# Tuning a nanobody against a Microbacterium DUF4352 protein

The target was a DUF4352 domain-containing protein from Microbacterium: MLVCAWFVSGATPDGERRLEDPFIVPAAVSTSVEGRNLGIEVTSLVLADRVSTGGWWAEGTFLVVELDAWAVRTESPAALSVANLVIGDDTYSASERPGDYDDDASLAGRGLFLEHPLAGAIVFELPADVATAHGTLRLALSGEVADSVIVVPVDFAGLEHRAEQALPDVAWANP

The starting nanobody, numbered sequentially rather than by an antibody scheme, was: QVQLQESGGGLVQPGGSLRLSCAASGTIFSYLELGWYRQAPGKERELVASILPTGSTNYAESVEGRFTISRDNVKNTLYLQMNSLKPEDTAMYYCRDSVFLSWGQGTQVTVSS

Computed backbone of the complex, before any changes:
Amino acid sequence: MLVCAWFVSGATPDGERRLEDPFIVPAAVSTSVEGRNLGIEVTSLVLADRVSTGGWWAEGTFLVVELDAWAVRTESPAALSVANLVIGDDTYSASERPGDYDDDASLAGRGLFLEHPLAGAIVFELPADVATAHGTLRLALSGEVADSVIVVPVDFAGLEHRAEQALPDVAWANP
Amino acid sequence: QVQLQESGGGLVQPGGSLRLSCAASGTIFSYLELGWYRQAPGKERELVASILPTGSTNYAESVEGRFTISRDNVKNTLYLQMNSLKPEDTAMYYCRDSVFLSWGQGTQVTVSS
């Protein structure tokens, strides 16, 4: 379905639709929320000058997001495929570098499970002047019809800033 | 589908004041992360001020102390109070929503003697 121009939560097959206007679910750190098929709880937001996993490391300016994530209705498919950070006019995708080195270093793109949250981290590589900015973290399984986007406001000035942050392995959050 | 409409721009003398408004519709306003941006001719668009749903504010260094961003969640309106205006504040001012990635059409502010 095509229709309706500029609507919040538009989609295909019922318009142009719901794909243009995702269903927004606001979230705060330490609060579990569920969209239509994605559940998350952000457990930590920190800035770091260096991130590491195993023998790999990088220096820069990083937002390290630790979170629990799960599927709400179905595992087929349920991958955390959208992880973006919006700062002003710029959108940053989750870094692929930690996960390219070690699959267990990143939750980005990871398949999720019903009733069994996975815990892990997602890393964003950012410009050095971010410390005084505001951002919007956006998490979703898909931008398709009937999907939802969980959004978390980020106040960089209020975040803990660490010299180094080791990335936790992906693991069951509630063994 | 967030609709943003700016108003309140105009011509003002140096040292004067203006208050910009941005009316928002089409969603729950209290969820929005909002900001004011400006663009002078021949220059890149730059952040002026932003405000989170929590009320936390951030300002560009060039306007801090002179400009105040605020939001009224009852009227669904974002404001920018601009005091002690300078010729270098001359620009098109835009309202921005970072949740739905929407922009307003802009309102012109001209500071000239």

Every structure and binding outcome here was predicted by computer, and none was measured.

## CDR1 and CDR2 around the target's H134

With N58Y applied, predicted binding strengthened. In the binder's CDR2, N58 had rested against the target's H134 and hydrogen-bonded to the backbone of its T132. The tyrosine kept only the H134 contact, and the binder's E33 also lost touch with target P153. A broad aromatic ring may have covered this target loop well enough to outweigh those losses. The mutant became the template, the design on which further mutations were made.

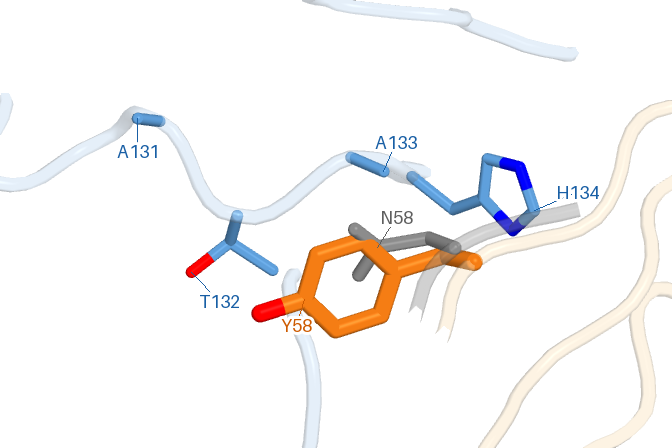
N58Y beside target residues T132, A133 and H134, with the old side chain in gray, the new one in orange and the target's residues in blue. In every panel, a dashed line is a polar contact in that particular model; the discussion ignores those that don't recur across predictions.

What E33Y/S56T did to predicted binding was weaken it severely. E33, in CDR1, had lain against the target's H134 and G135 and hydrogen-bonded to T136, while S56, in CDR2, had hydrogen-bonded to target H134 and D155. The mutant could not be placed reliably on the target. Either the large ring or the extra methyl group may have crowded the site, and neither was kept.

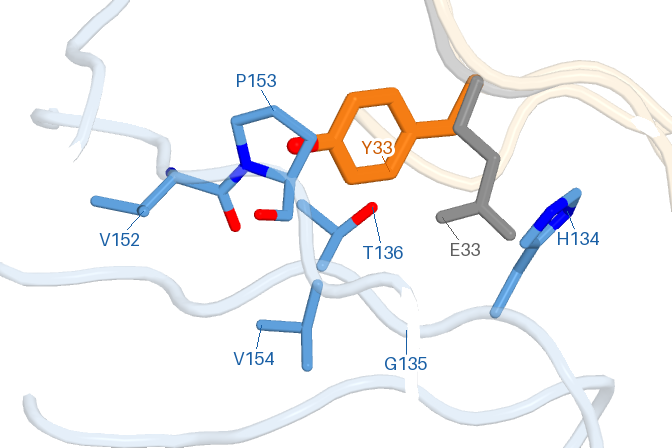
E33Y laid onto the template's pose, near target H134, G135, T136 and P153.

Under L52I/T57L, computed affinity moved downward. Both positions are in CDR2. Isoleucine met the same target residues as L52 had (H134, P153 and D155), and position 57 only grazed H134 before and after. The binder even gained contacts, from E33 to target T136 and P153 and from the V99 backbone to target R138. The contacts did not explain the decline, and the template stood.

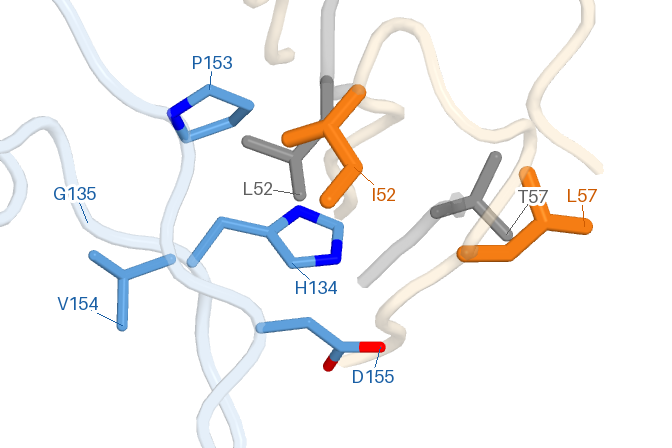
L52I/T57L with target H134, P153 and D155.

For E33L/L52H, modelled binding improved greatly over the template. L33 gave up the glutamate's hydrogen bond to target T136 but stayed against H134 and G135 and reached P153. H52 retained the old leucine's contacts with target H134, P153 and D155, added V154, and formed a hydrogen bond to the P153 backbone.

The nanobody also shifted. In CDR3, the backbones of S98 and V99 gained hydrogen bonds to target R138, and V99 traded target I24 for P26. The binder's Q1 and R96 lost their hydrogen bonds to target D21 and G88, respectively. Leucine plausibly suited the nonpolar proline ring, while histidine could both cover a strand and bond to its backbone, but neither mutation could be credited alone. Both entered the template.

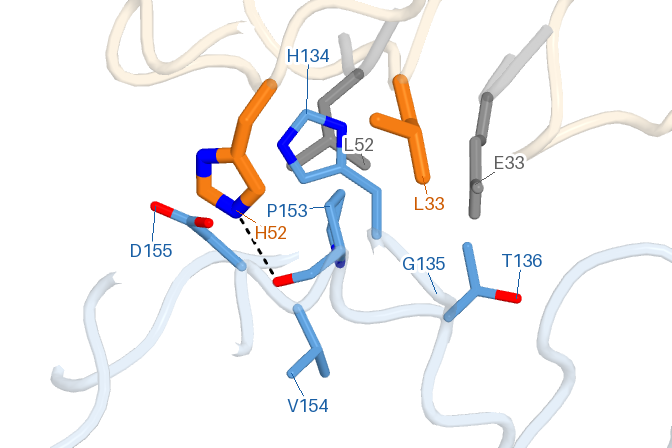
E33L/L52H among target H134, G135, T136, P153, V154 and D155.

## Across the loops, from the target's D155 to P26

S56Y/S98N came next, and the predicted hold was far looser. The binder's S56 had hydrogen-bonded to target D155, and its S98 backbone to target R138. No dependable binding geometry emerged for the mutant. A backbone bond can often survive a side-chain swap, whereas tyrosine cannot put its hydroxyl where serine did, so position 56 was the likelier culprit. The pair was dropped.

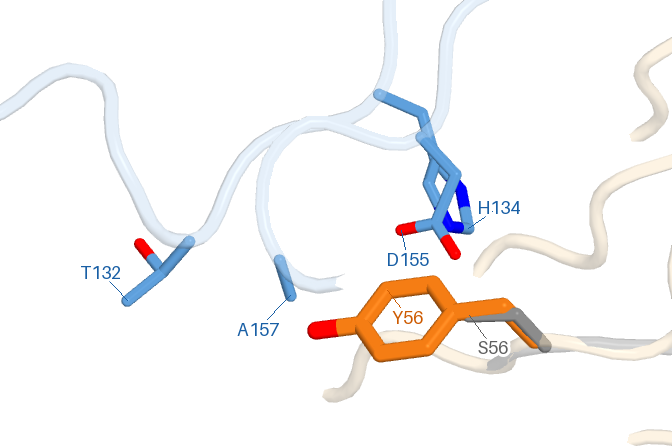
S56Y overlaid on the template's pose, with target T132, H134 and D155.

When I28V/V99L was applied, computed binding weakened sharply. I28, in CDR1, had just brushed target P26, and valine made no consistent contact. In CDR3, L99 still touched target P26 and V151 and kept its backbone bond to R138. However, the binder moved, with F100 leaving target P26 and R96 gaining a salt bridge to target D89. The longer leucine may have nudged CDR3 out of place, though its effect was not isolated. The template was unchanged.

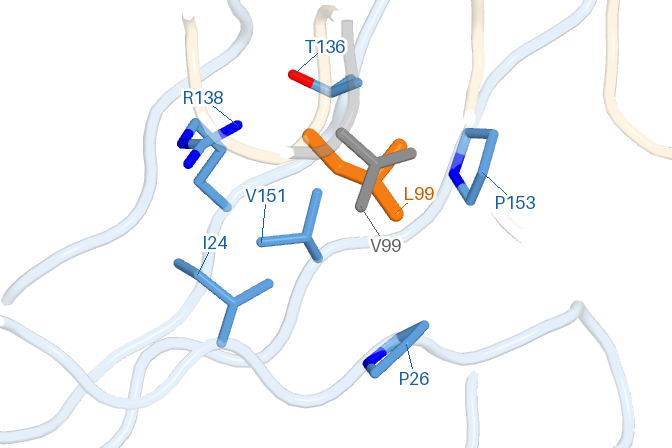
V99L near target I24, P26, R138 and V151.

The effect of S50P was to weaken predicted binding drastically. S50, in CDR2, had hydrogen-bonded to target H134, and the mutant had no trustworthy placement. Proline removes the hydroxyl and also constrains the backbone, so either a lost bond or a distorted strand could have been responsible. Serine stayed.

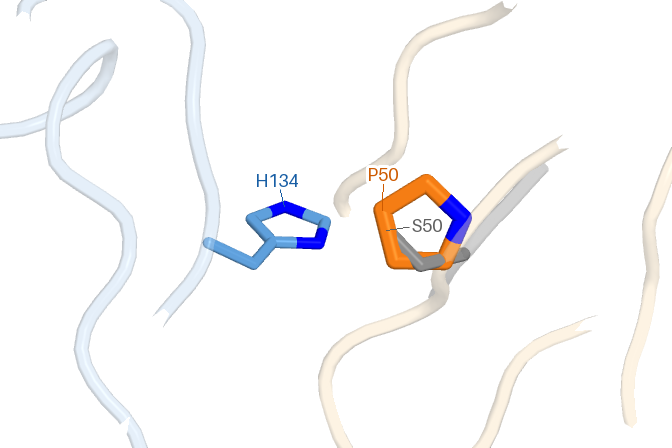
S50P superimposed on the template's pose beside target H134.

Under Y31V, expected affinity rose. The CDR1 tyrosine had touched target P26 and A27, while valine touched only P26. A compact hydrophobic group may have fitted against the proline more comfortably, although the contacts alone did not show why less was better. V31 joined the template.

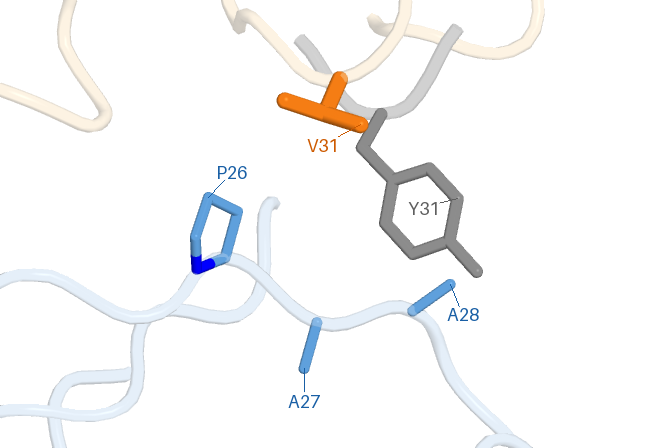
Y31V next to target P26, A27 and A28.

## CDR3 and the strands it faces

For R96N, predicted binding remained about level with the template. Neither residue at this CDR3 position made a lasting contact with the target, which was consistent with the neutral result. The binder did shift, and its S50 came to rest against target H134, but the mutation was not adopted.

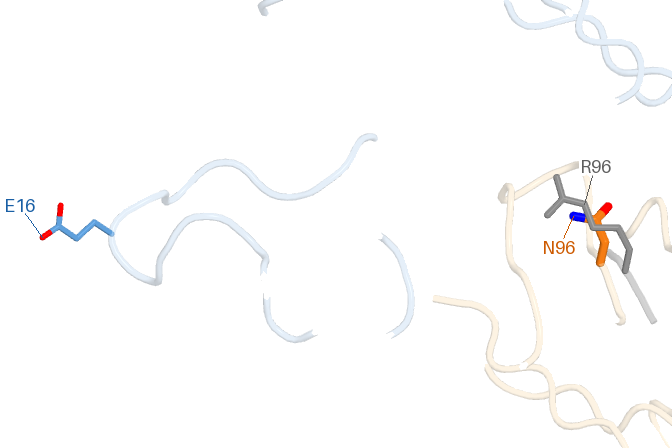
R96N shown with target E16.

With V99F/F100Y, the modelled hold became much looser. F99 preserved valine's contacts with target P26 and V151 and the backbone bond to R138, and spread onto I24, T136 and P153. Its neighbor F100 had covered target I24 and P26, but Y100 reached only I24. As the binder repositioned, S50 settled against target H134 and R96 bonded to the backbone of target G88.

More contacts did not make a better design, and the pair was discarded. As in I28V/V99L, a larger residue at 99 coincided with position 100 losing target P26. That suggested a size limit, although both mutants carried a second change.

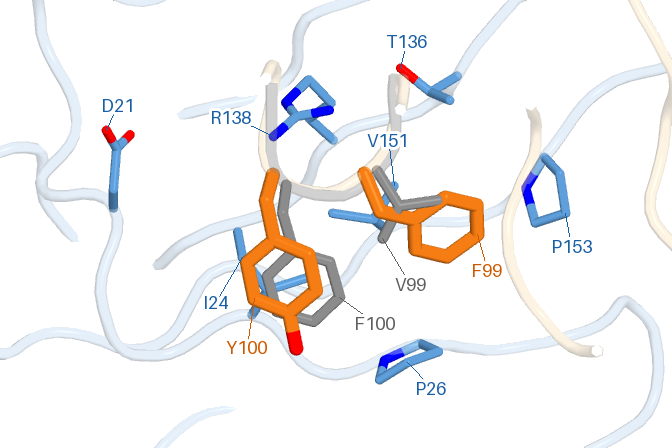
V99F/F100Y with target I24, P26, R138 and V151, the template laid onto the mutant's pose.

## The CDR2 strands beside H134

When I51T was introduced, predicted binding weakened. This CDR2 position only skimmed target H134 with either side chain, and the binder's S56 actually gained a hydrogen bond to that histidine. The interface offered no clear explanation. Isoleucine may have supported CDR2 from within the nanobody better than a smaller, polar threonine could. The template kept I51.

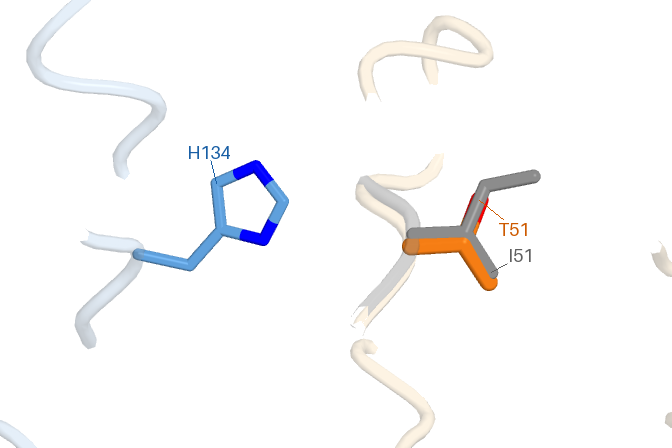
I51T alongside target H134.

What S50G did was weaken computed binding by a wide margin. Glycine removed the side chain that had hydrogen-bonded to target H134, and the mutant's position on the target became uncertain. Proline and glycine have opposite effects on backbone flexibility, yet both fared badly here. Their shared lack of a hydroxyl was the simplest explanation, and S50 was retained.

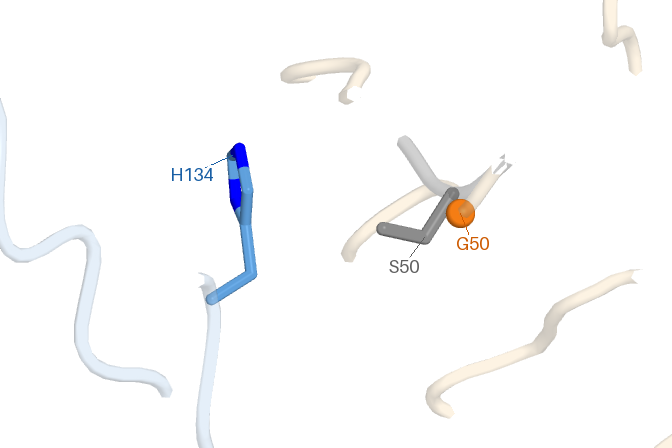
S50G beside target H134.

Under S56Y alone, predicted affinity fell steeply. The serine had hydrogen-bonded to target D155, and with tyrosine no convincing complex emerged. This mutation was therefore enough to do the damage without S98N, probably because the ring was too bulky for such a close polar contact. It was not carried forward.

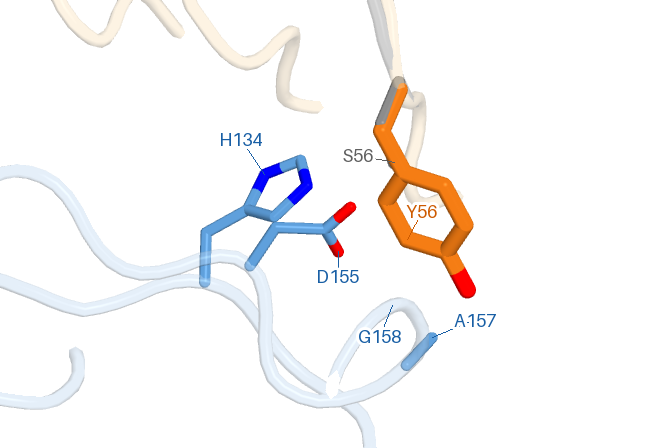
S56Y placed on the template's pose, near target H134, D155 and A157.

For T57Q, modelled binding was essentially unchanged from the template. Glutamine, like threonine, made only glancing contact with target H134. Although it sat between two binder residues that engaged the target, this CDR2 position appeared to offer little direct grip. T57 stayed.

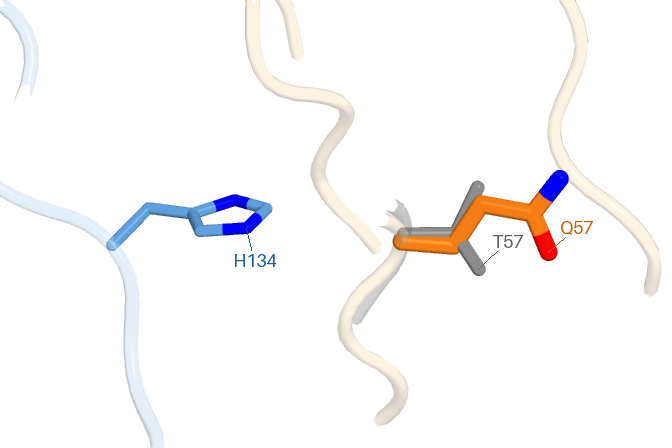
T57Q with target H134.

## The center and margins of the binding surface

L33E/R96H left the predicted hold far looser. L33, in CDR1, had sat against target H134 and G135, whereas R96, in CDR3, had no regular partner. The mutant could not be positioned with confidence. Since position 96 had tolerated asparagine, suspicion fell on the charge at 33. Glutamate had been accommodated there earlier, but it may have fitted poorly in the shifted arrangement with H52. A role for H96 could not be excluded, and both mutations were rejected.

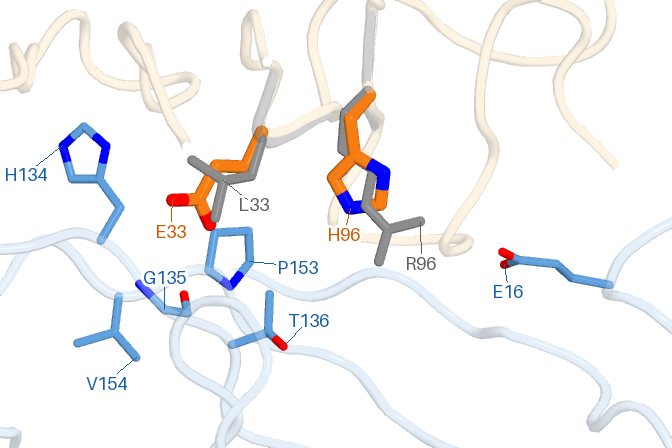
L33E/R96H laid over the template's pose, with target E16, H134, G135 and P153.

With S102E applied, expected binding stayed about the same. Neither serine nor glutamate at this end of CDR3 engaged the target consistently, so the added charge seemed to find nothing to help or hinder. The template kept S102.

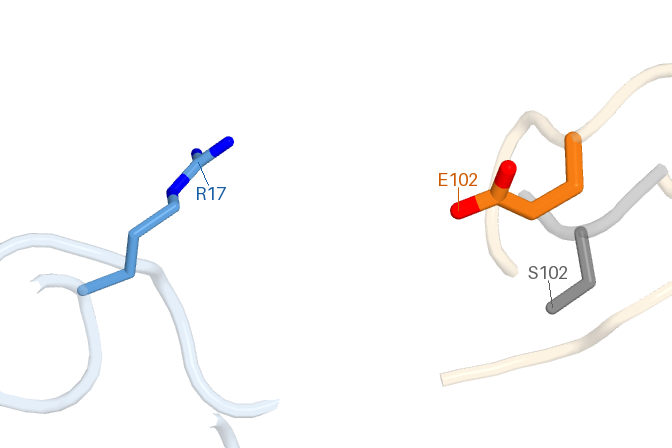
S102E shown with target R17.

The effect of S56R was to weaken predicted binding greatly. Arginine might look like a natural partner for target D155, but it replaced the serine's hydrogen bond with no stable contact at all, and the binder shifted. Side-chain length apparently mattered more than complementary charge at this CDR2 position. The mutation was set aside.

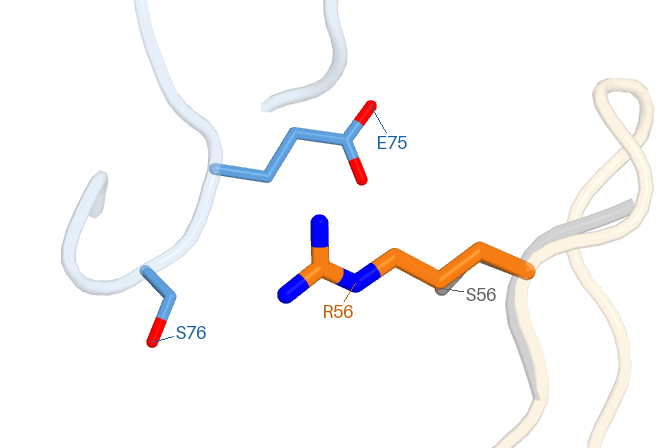
S56R with target E75 and S76, the template overlaid on the mutant's pose.

Under S56Y/F100K, computed affinity dropped a long way. The mutations replaced both the serine that bonded to target D155 and the CDR3 ring that covered target I24 and P26, and no reliable complex was predicted. Lysine is a poor chemical match for those nonpolar residues, but S56Y had been highly damaging by itself, so the cost of F100K remained unknown. Neither was kept.

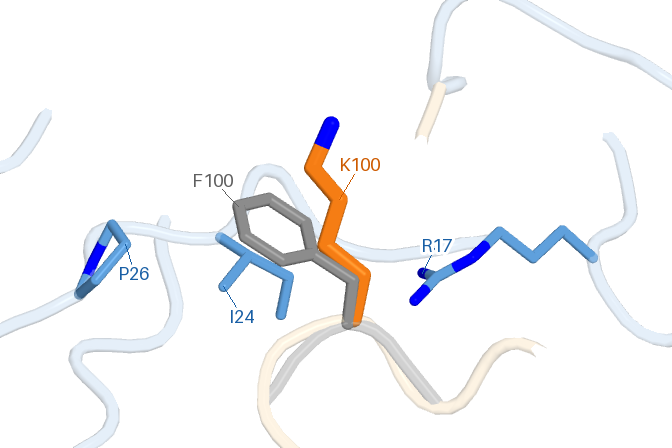
F100K superimposed on the template's pose, near target R17, I24 and P26.

## The interface as a whole

The best design carried Y31V/E33L/L52H/N58Y. It had a confidently modelled interface and was predicted to bind far better than the starting nanobody.

Its sequence was: QVQLQESGGGLVQPGGSLRLSCAASGTIFSVLLLGWYRQAPGKERELVASIHPTGSTYYAESVEGRFTISRDNVKNTLYLQMNSLKPEDTAMYYCRDSVFLSWGQGTQVTVSS

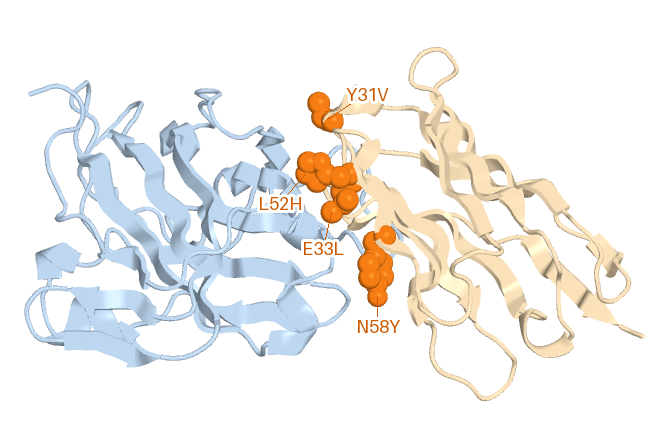
The whole final complex, with the target in pale blue, the binder in pale orange and the side chains that differ from the start as orange spheres.

The predictions favored a binder that gripped two neighboring patches. Around the target's H134 and its P153 to D155 stretch, they preferred a hydrophobic leucine at binder position 33 together with a histidine at 52 that could bond to the target's backbone. The binder's P53 lay against target P153, and an aromatic Y58 ended up against target A133. Small hydroxyl side chains suited binder positions 50 and 56, where serines bonded to target H134 and D155, respectively.

On the nonpolar patch formed by the target's I24, P26 and V151, the favored design used compact valines at 31 and 99 and a phenylalanine at 100. The backbones of its S98 and V99 held target R138, with its L101 resting against the same arginine.

The clearest things to avoid, by these predictions, were losing the serine at 50 and putting a long or bulky residue at 56. A polar threonine at 51 also hurt. Paired mutations argued less directly against enlarging 99, placing tyrosine at 33, or restoring glutamate there alongside H52. The single changes tried at 57, 96 and 102, which had little or no contact with the target, brought no predicted gain.